The target is a putative conserved secreted protein from the tick genus *Rhipicephalus*, and the binder is a minibinder of 66 residues. Every structure and every outcome described here comes from computation, not from measurement at the bench, so whether any of these designs really binds is unknown.

Target sequence: MNPAVLLFCIAYIASTHAFNHNGQYSQWLQEKDEQGGEHPQYSDYEWSLPEIGQGVSVTAKVFYDSTLKSTASSQNEVTEDENEPTLEDFKKLFKEVEDFFHTLSIMIKIEVVSVHQIDSLGVENKPGSLEANVTLEKLKGHVATEQDGNNTINYLFTRKPLFVKATGEEPNDHYTYYGTFKTFCSTMKSAVVVHHEGMNNSTNAIGATAWIFGLTGFDAVELDFFTMLWVFQRCPKSSCPAHCTPGCPAK

Starting binder sequence: MERYYVSFEDDRIVVRDERGNVVDVVPEEQFDNLLEVVRFFSKRYGKGSIRVNLFSRDIRKFLKKL

The site poses a mixed chemical problem. The target offers greasy and aromatic side chains, among them Trp47, Phe100, Leu104, Ile206, Val221 and Phe225, but acidic residues such as Glu96, Asp219 and Glu222 sit among them. A binder has to bury nonpolar surface without stranding charge. The starting design meets the site with strands and two helices. Leu35 and Val38 of its first helix pack against Phe100, Val52 on strand 4 pairs backbone to backbone with the target's Thr103, and a loop carries Leu54 and Phe55 toward Val221. This design is the first incumbent, and each step below edits the incumbent of the moment.

The first step changes arginine 19 to isoleucine. Arg19 lies in a loop at the rim, where it makes only slight contact with the target's Tyr42. The modelled interface neither improves nor deteriorates appreciably, and the incumbent stays. The pose shifts, and Ile19 grazes His39, Gln41 and Tyr42. A likely reason is that a residue with so light a hold has little to lose or gain.

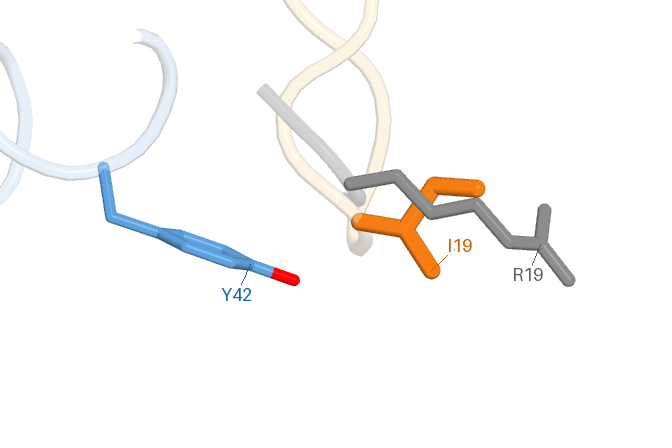
Arginine 19 to isoleucine beside the target's Tyr42, with the old side chain in gray, the new one in orange and the target's residue in blue. The close-ups each come from a single predicted structure, whose polar contacts are dashed; the text goes by what most predictions agree on, which may be fewer bonds.

The second step makes two edits: tyrosine 5 to histidine on strand 1, and leucine 54 to phenylalanine in the loop after strand 4. Tyr5 packs on Trp47; Leu54 packs on Leu104 and Val221. Taken together, the edits leave the modelled interface about where it was, and neither is kept. His5 has no steady contact with the target, while Phe54 keeps both of leucine's partners and adds Phe218. Perhaps a loss at one position offsets a gain at the other, but the pair cannot show this.

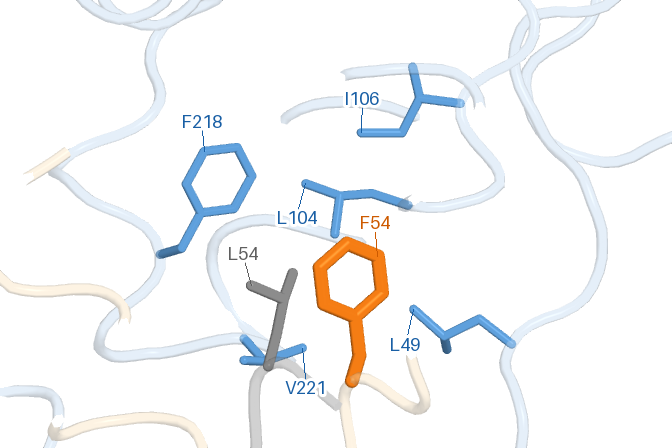
Leucine 54 to phenylalanine, with the target's Leu49, Leu104, Ile106, Phe218 and Val221.

Next, leucine 35 becomes arginine. Leu35 sits in helix 1 and packs on Phe100, Thr203 and Ile206, a largely nonpolar patch. The modelled interface deteriorates, and the incumbent stands. The model no longer places the binder with confidence, so Arg35 cannot be assigned contacts. The probable cause is the positive charge, which is costly to bury against nonpolar side chains.

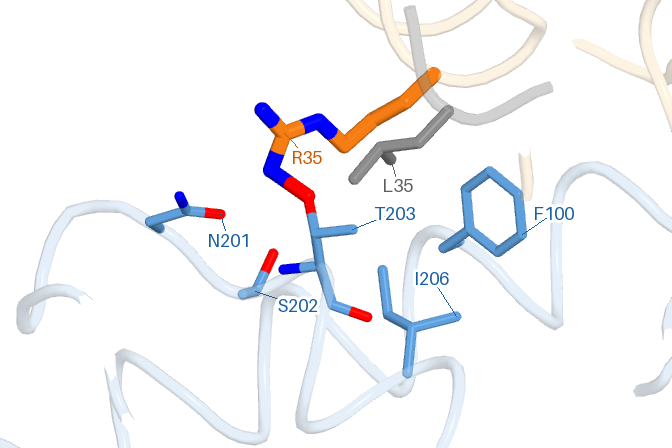
Leucine 35 to arginine, with the target's Phe100, Asn201, Ser202, Thr203 and Ile206.

One turn further along the same helix, valine 38 is cut back to alanine. Val38 packs on Phe100 and Thr103. This time the modelled interface holds level, with no case for replacing the incumbent. Ala38 keeps only light contact with the same two residues, the pose shifts, and the binder's Phe55 gains packing on Trp47. That new contact may help to make up for the smaller side chain.

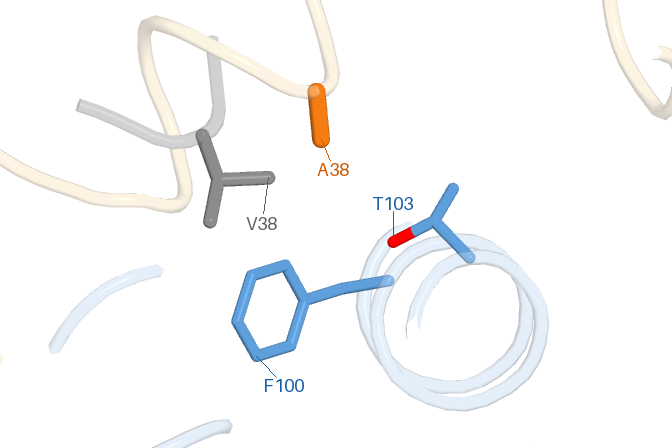
Valine 38 to alanine, with the target's Phe100 and Thr103.

The following step turns glycine 20 into methionine. Gly20 is in the same rim loop as Arg19 and, having no side chain, only brushes Tyr42. The outcome is again a near tie, and the edit is not carried forward. Met20 does pack on Trp47 in a shifted pose, as a long nonpolar side chain plausibly would. The contacts do not explain why this brings no predicted benefit.

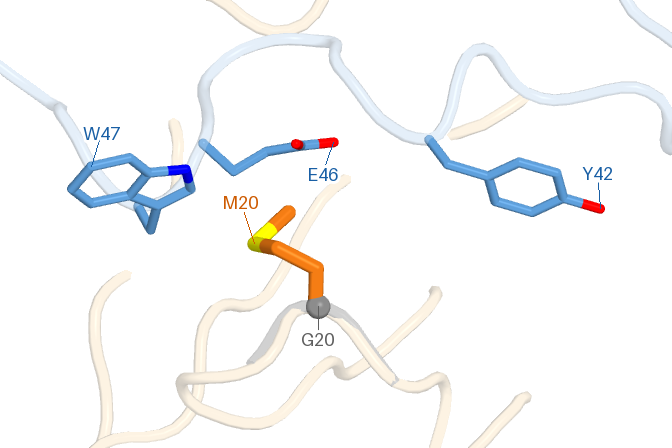
Glycine 20 to methionine, with the target's Tyr42, Glu46 and Trp47.

Two edits arrive together in the next step: leucine 35 to lysine, and leucine 63 to phenylalanine. Leu35 has the contacts already described; Leu63, in helix 2, packs on Phe218. The modelled interface deteriorates, and both edits are dropped. Neither new side chain has a trustworthy placement. Lysine 35 would bring a positive charge to the nonpolar patch, as arginine did, which may account for part of the loss, but the share due to Phe63 cannot be separated.

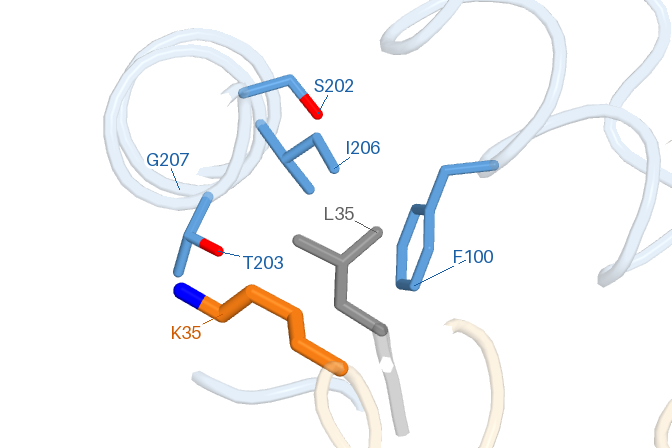
Leucine 35 to lysine, with the target's Phe100, Ser202, Thr203, Ile206 and Gly207.

The next pair is arginine 16 to tyrosine on strand 2 and valine 52 to histidine on strand 4. Arg16 packs on Tyr42 and hydrogen-bonds to it. Val52 packs on Leu104 while its backbone bonds with that of Thr103. The modelled interface deteriorates sharply, and the incumbent remains. With no reliable pose, the new contacts are unknown. Histidine is more polar than valine and may suit Leu104 less well, though losing Arg16 could matter just as much.

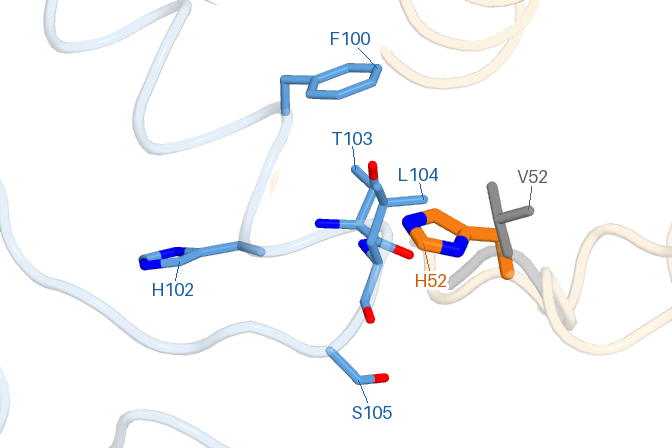
Valine 52 to histidine, with the target's Phe100, His102, Thr103, Leu104 and Ser105.

Now valine 38 becomes leucine and leucine 54 becomes isoleucine. The old residues pack on Phe100 and Thr103 in the first case, and on Leu104 and Val221 in the second. The modelled interface deteriorates, so neither edit is adopted. Both replacements are nonpolar, which means that greasiness alone does not secure a good prediction here. The pose is too uncertain to say which edit does the harm, or how.

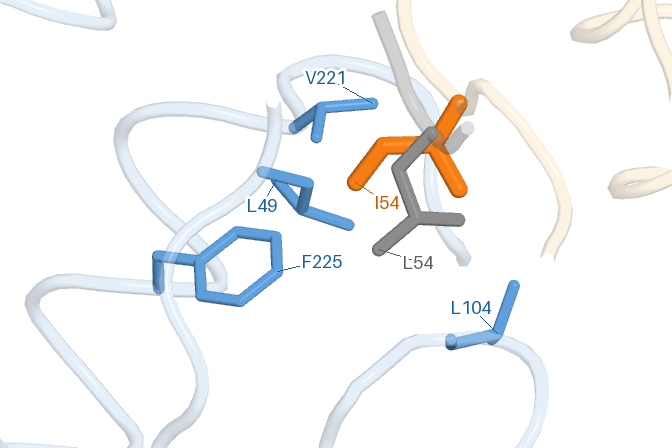
Leucine 54 to isoleucine, with the target's Leu49, Leu104, Val221 and Phe225.

Valine 38 to leucine comes up again, now paired with leucine 63 to tyrosine. Val38 still packs on Phe100 and Thr103, and Leu63 on Phe218. Once more the modelled interface deteriorates, and the incumbent is unchanged. No dependable contacts emerge for either residue. Leu38 has now been present in two losing pairs, which raises the suspicion that the extra bulk fits poorly, but it has not been tried alone.

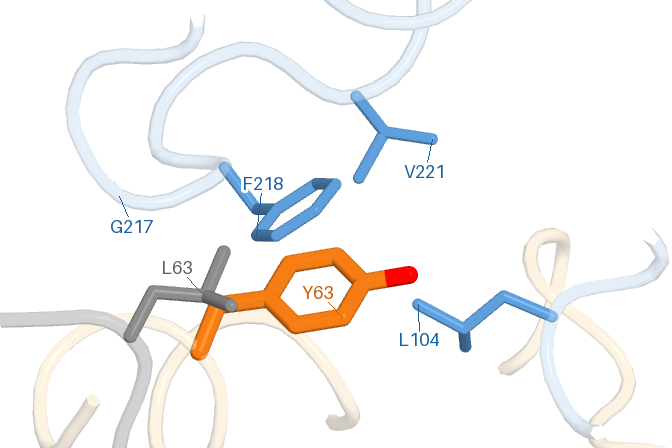
Leucine 63 to tyrosine, with the target's Leu104, Gly217, Phe218 and Val221.

Position 63 is then edited by itself, from leucine to arginine. The residue being replaced packs on Phe218, next to the acidic Asp219. The modelled interface improves, and arginine 63 is carried forward in a new incumbent. The pose shifts, and Arg63 packs on Asp219 in place of Phe218. Opposite charges brought close together are a reasonable explanation, although no salt bridge is seen between them.

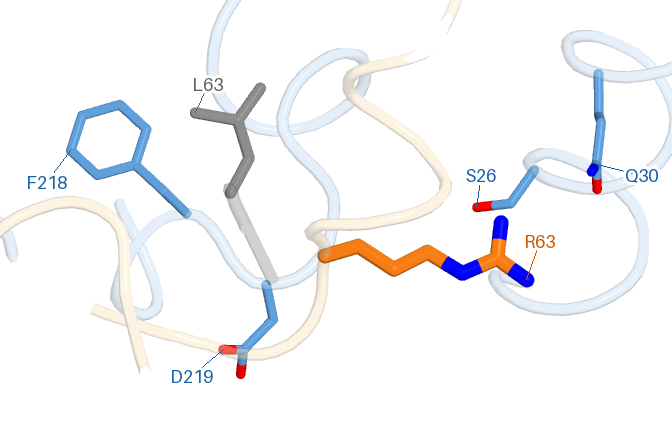
Leucine 63 to arginine, with the target's Ser26, Gln30, Phe218 and Asp219.

With Arg63 in place, arginine 60 is changed to lysine. This residue, also in helix 2, has no steady contact with the target in the new incumbent. The modelled interface stays much the same, and arginine 60 is retained. Lys60 finds no steady partner either, even though the pose moves. Swapping one positive side chain for another, away from any firm contact, would be expected to change little.

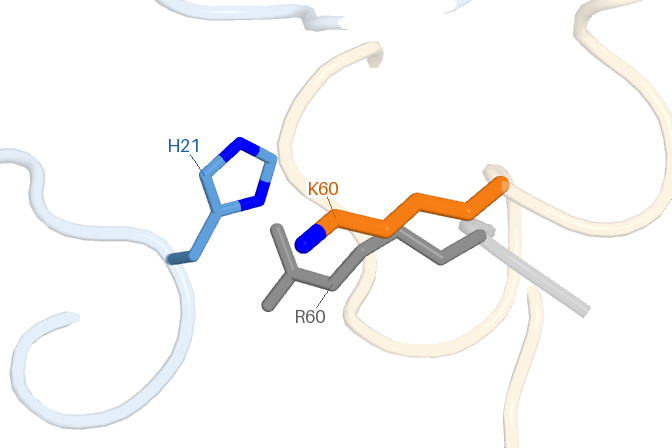
Arginine 60 to lysine, with the target's His21.

The next step pairs tyrosine 5 to phenylalanine with leucine 35 to arginine. Tyr5 packs on Trp47, and Leu35 on Phe100, Thr203 and Ile206. The modelled interface deteriorates severely, and the incumbent holds. The new pose is not reliable enough to read. Arg35 did harm by itself in the earlier background, so its buried charge is a likely contributor; whether losing tyrosine's hydroxyl adds to the damage stays open.

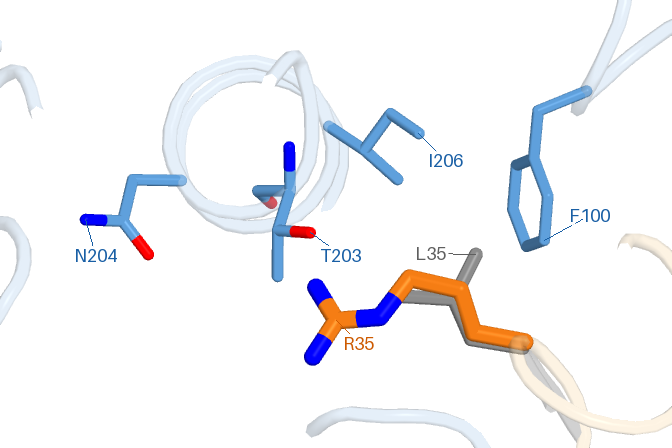
Leucine 35 to arginine, with the target's Phe100, Thr203, Asn204 and Ile206.

Another pair follows: isoleucine 50 to valine on strand 4, and leucine 54 to tyrosine in the loop. Ile50 packs on Thr103; Leu54 packs on Leu104 and Val221. The modelled interface improves greatly, and both edits enter the incumbent. Val50 keeps the contact with Thr103. Tyr54 keeps leucine's two partners and adds Leu49, Glu222 and Phe225. Elsewhere, Tyr5 gains Ser48, Val52 gains packing on Thr103, and the backbone of Leu34 hydrogen-bonds to Asp219. Tyrosine, both aromatic and polar, plausibly suits a pocket edge where nonpolar residues meet a glutamate, but the two edits are not tested apart.

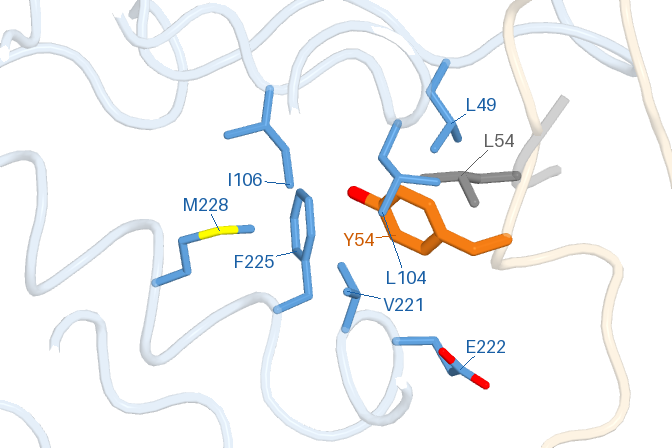
Leucine 54 to tyrosine, with the target's Leu49, Leu104, Ile106, Val221, Glu222, Phe225 and Met228.

Beside the new tyrosine, phenylalanine 55 is changed to histidine. Phe55 now packs on Leu49, Glu222 and Phe225. The modelled interface deteriorates drastically, and phenylalanine stays. His55 still packs on Leu49 and Phe225 and picks up Val221, but the shifted pose loses Tyr54's packing on Phe225, Arg57's salt bridge with Asp219 and Ile59's contact with Glu222. Histidine's smaller, more polar ring is probably a weaker anchor among these nonpolar neighbors.

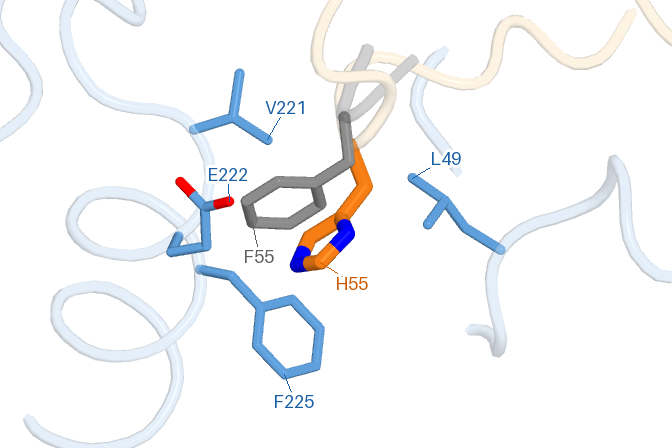
Phenylalanine 55 to histidine, with the target's Leu49, Val221, Glu222 and Phe225.

The step after that replaces arginine 63 with phenylalanine. In the current incumbent Arg63 packs on Leu223. The modelled interface deteriorates, and arginine is kept. Phe63 lands on Ala11 in a shifted pose. Leu34 gains Val221, and Asn53 gains Trp47 and Ser48, yet two links to Asp219 disappear: the backbone hydrogen bond from Leu34 and the salt bridge from Arg57. Removing a positive charge from this acidic neighborhood may be part of the cost.

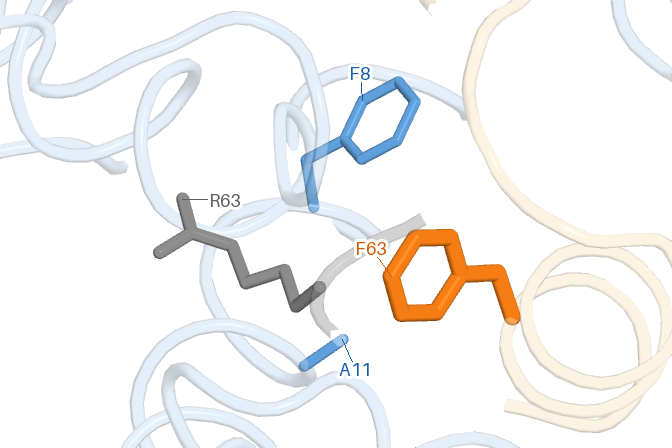
Arginine 63 to phenylalanine, with the target's Phe8 and Ala11.

Finally, phenylalanine 55 is changed to arginine. The old side chain packs on Leu49, Glu222 and Phe225. The modelled interface deteriorates drastically, and the incumbent survives. Arg55 forms a salt bridge with Glu222 and packs on Trp47 and Leu49, but loses Phe225. Also gone are Tyr5's contact with Ser48, Leu34's backbone hydrogen bond to Asp219 and Tyr54's packing on Glu222. One new salt bridge apparently does not repay the loss of a large nonpolar side chain.

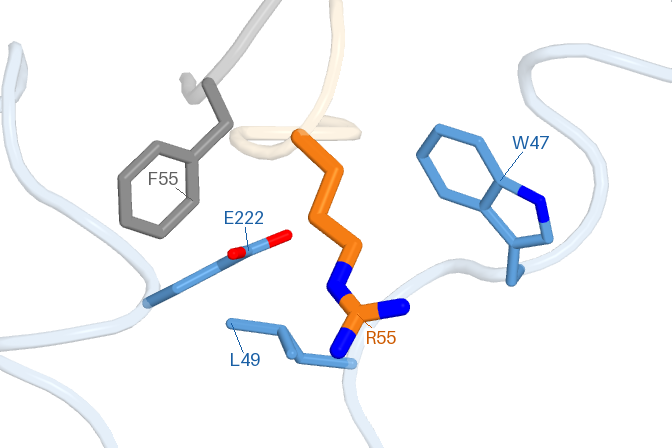
Phenylalanine 55 to arginine, with the target's Trp47, Leu49 and Glu222.

The best design overall is therefore the starting binder with three edits: leucine 63 to arginine, isoleucine 50 to valine and leucine 54 to tyrosine. Its modelled interface is far better than that of the start, and its pose is predicted with confidence.

Final binder sequence: MERYYVSFEDDRIVVRDERGNVVDVVPEEQFDNLLEVVRFFSKRYGKGSVRVNYFSRDIRKFRKKL

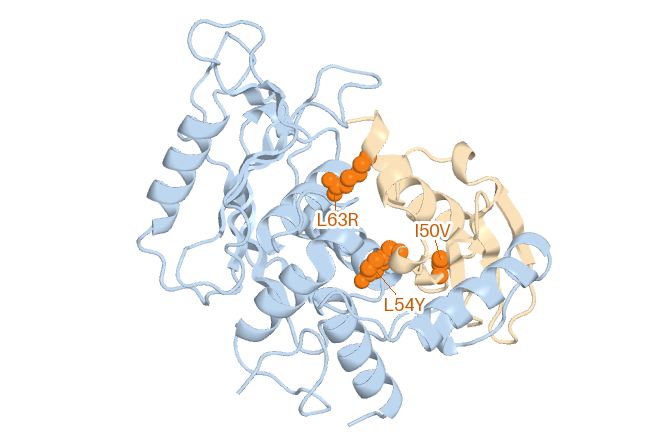
The whole final complex, with the target in pale blue, the binder in pale orange and the side chains that differ from the start as orange spheres.

What the predictions favor at this target is a nonpolar core with positive charge placed around it. Position 35 should stay nonpolar against Phe100: arginine is unfavorable alone, and both pairs that put a positive charge there also fail. Position 55 calls for phenylalanine, since histidine and arginine each cost a great deal. Position 54 seems to want a large aromatic, with tyrosine the most promising, though its gain came alongside valine 50. At position 63 arginine is preferred to leucine and to phenylalanine, near Asp219 and Leu223. Arg57, never edited, bridges Asp219 and Glu222 in the final model and looks worth keeping.

Position 38 tolerates alanine, while leucine is doubtful, having been tried only in losing pairs. Valine 52 and arginine 16 are best left alone until each is tested separately. The rim positions 19 and 20 offer little predicted return. Above all, the predictions warn against putting charge or extra polarity where the binder meets the target's nonpolar residues, even when a new salt bridge seems to pay for it.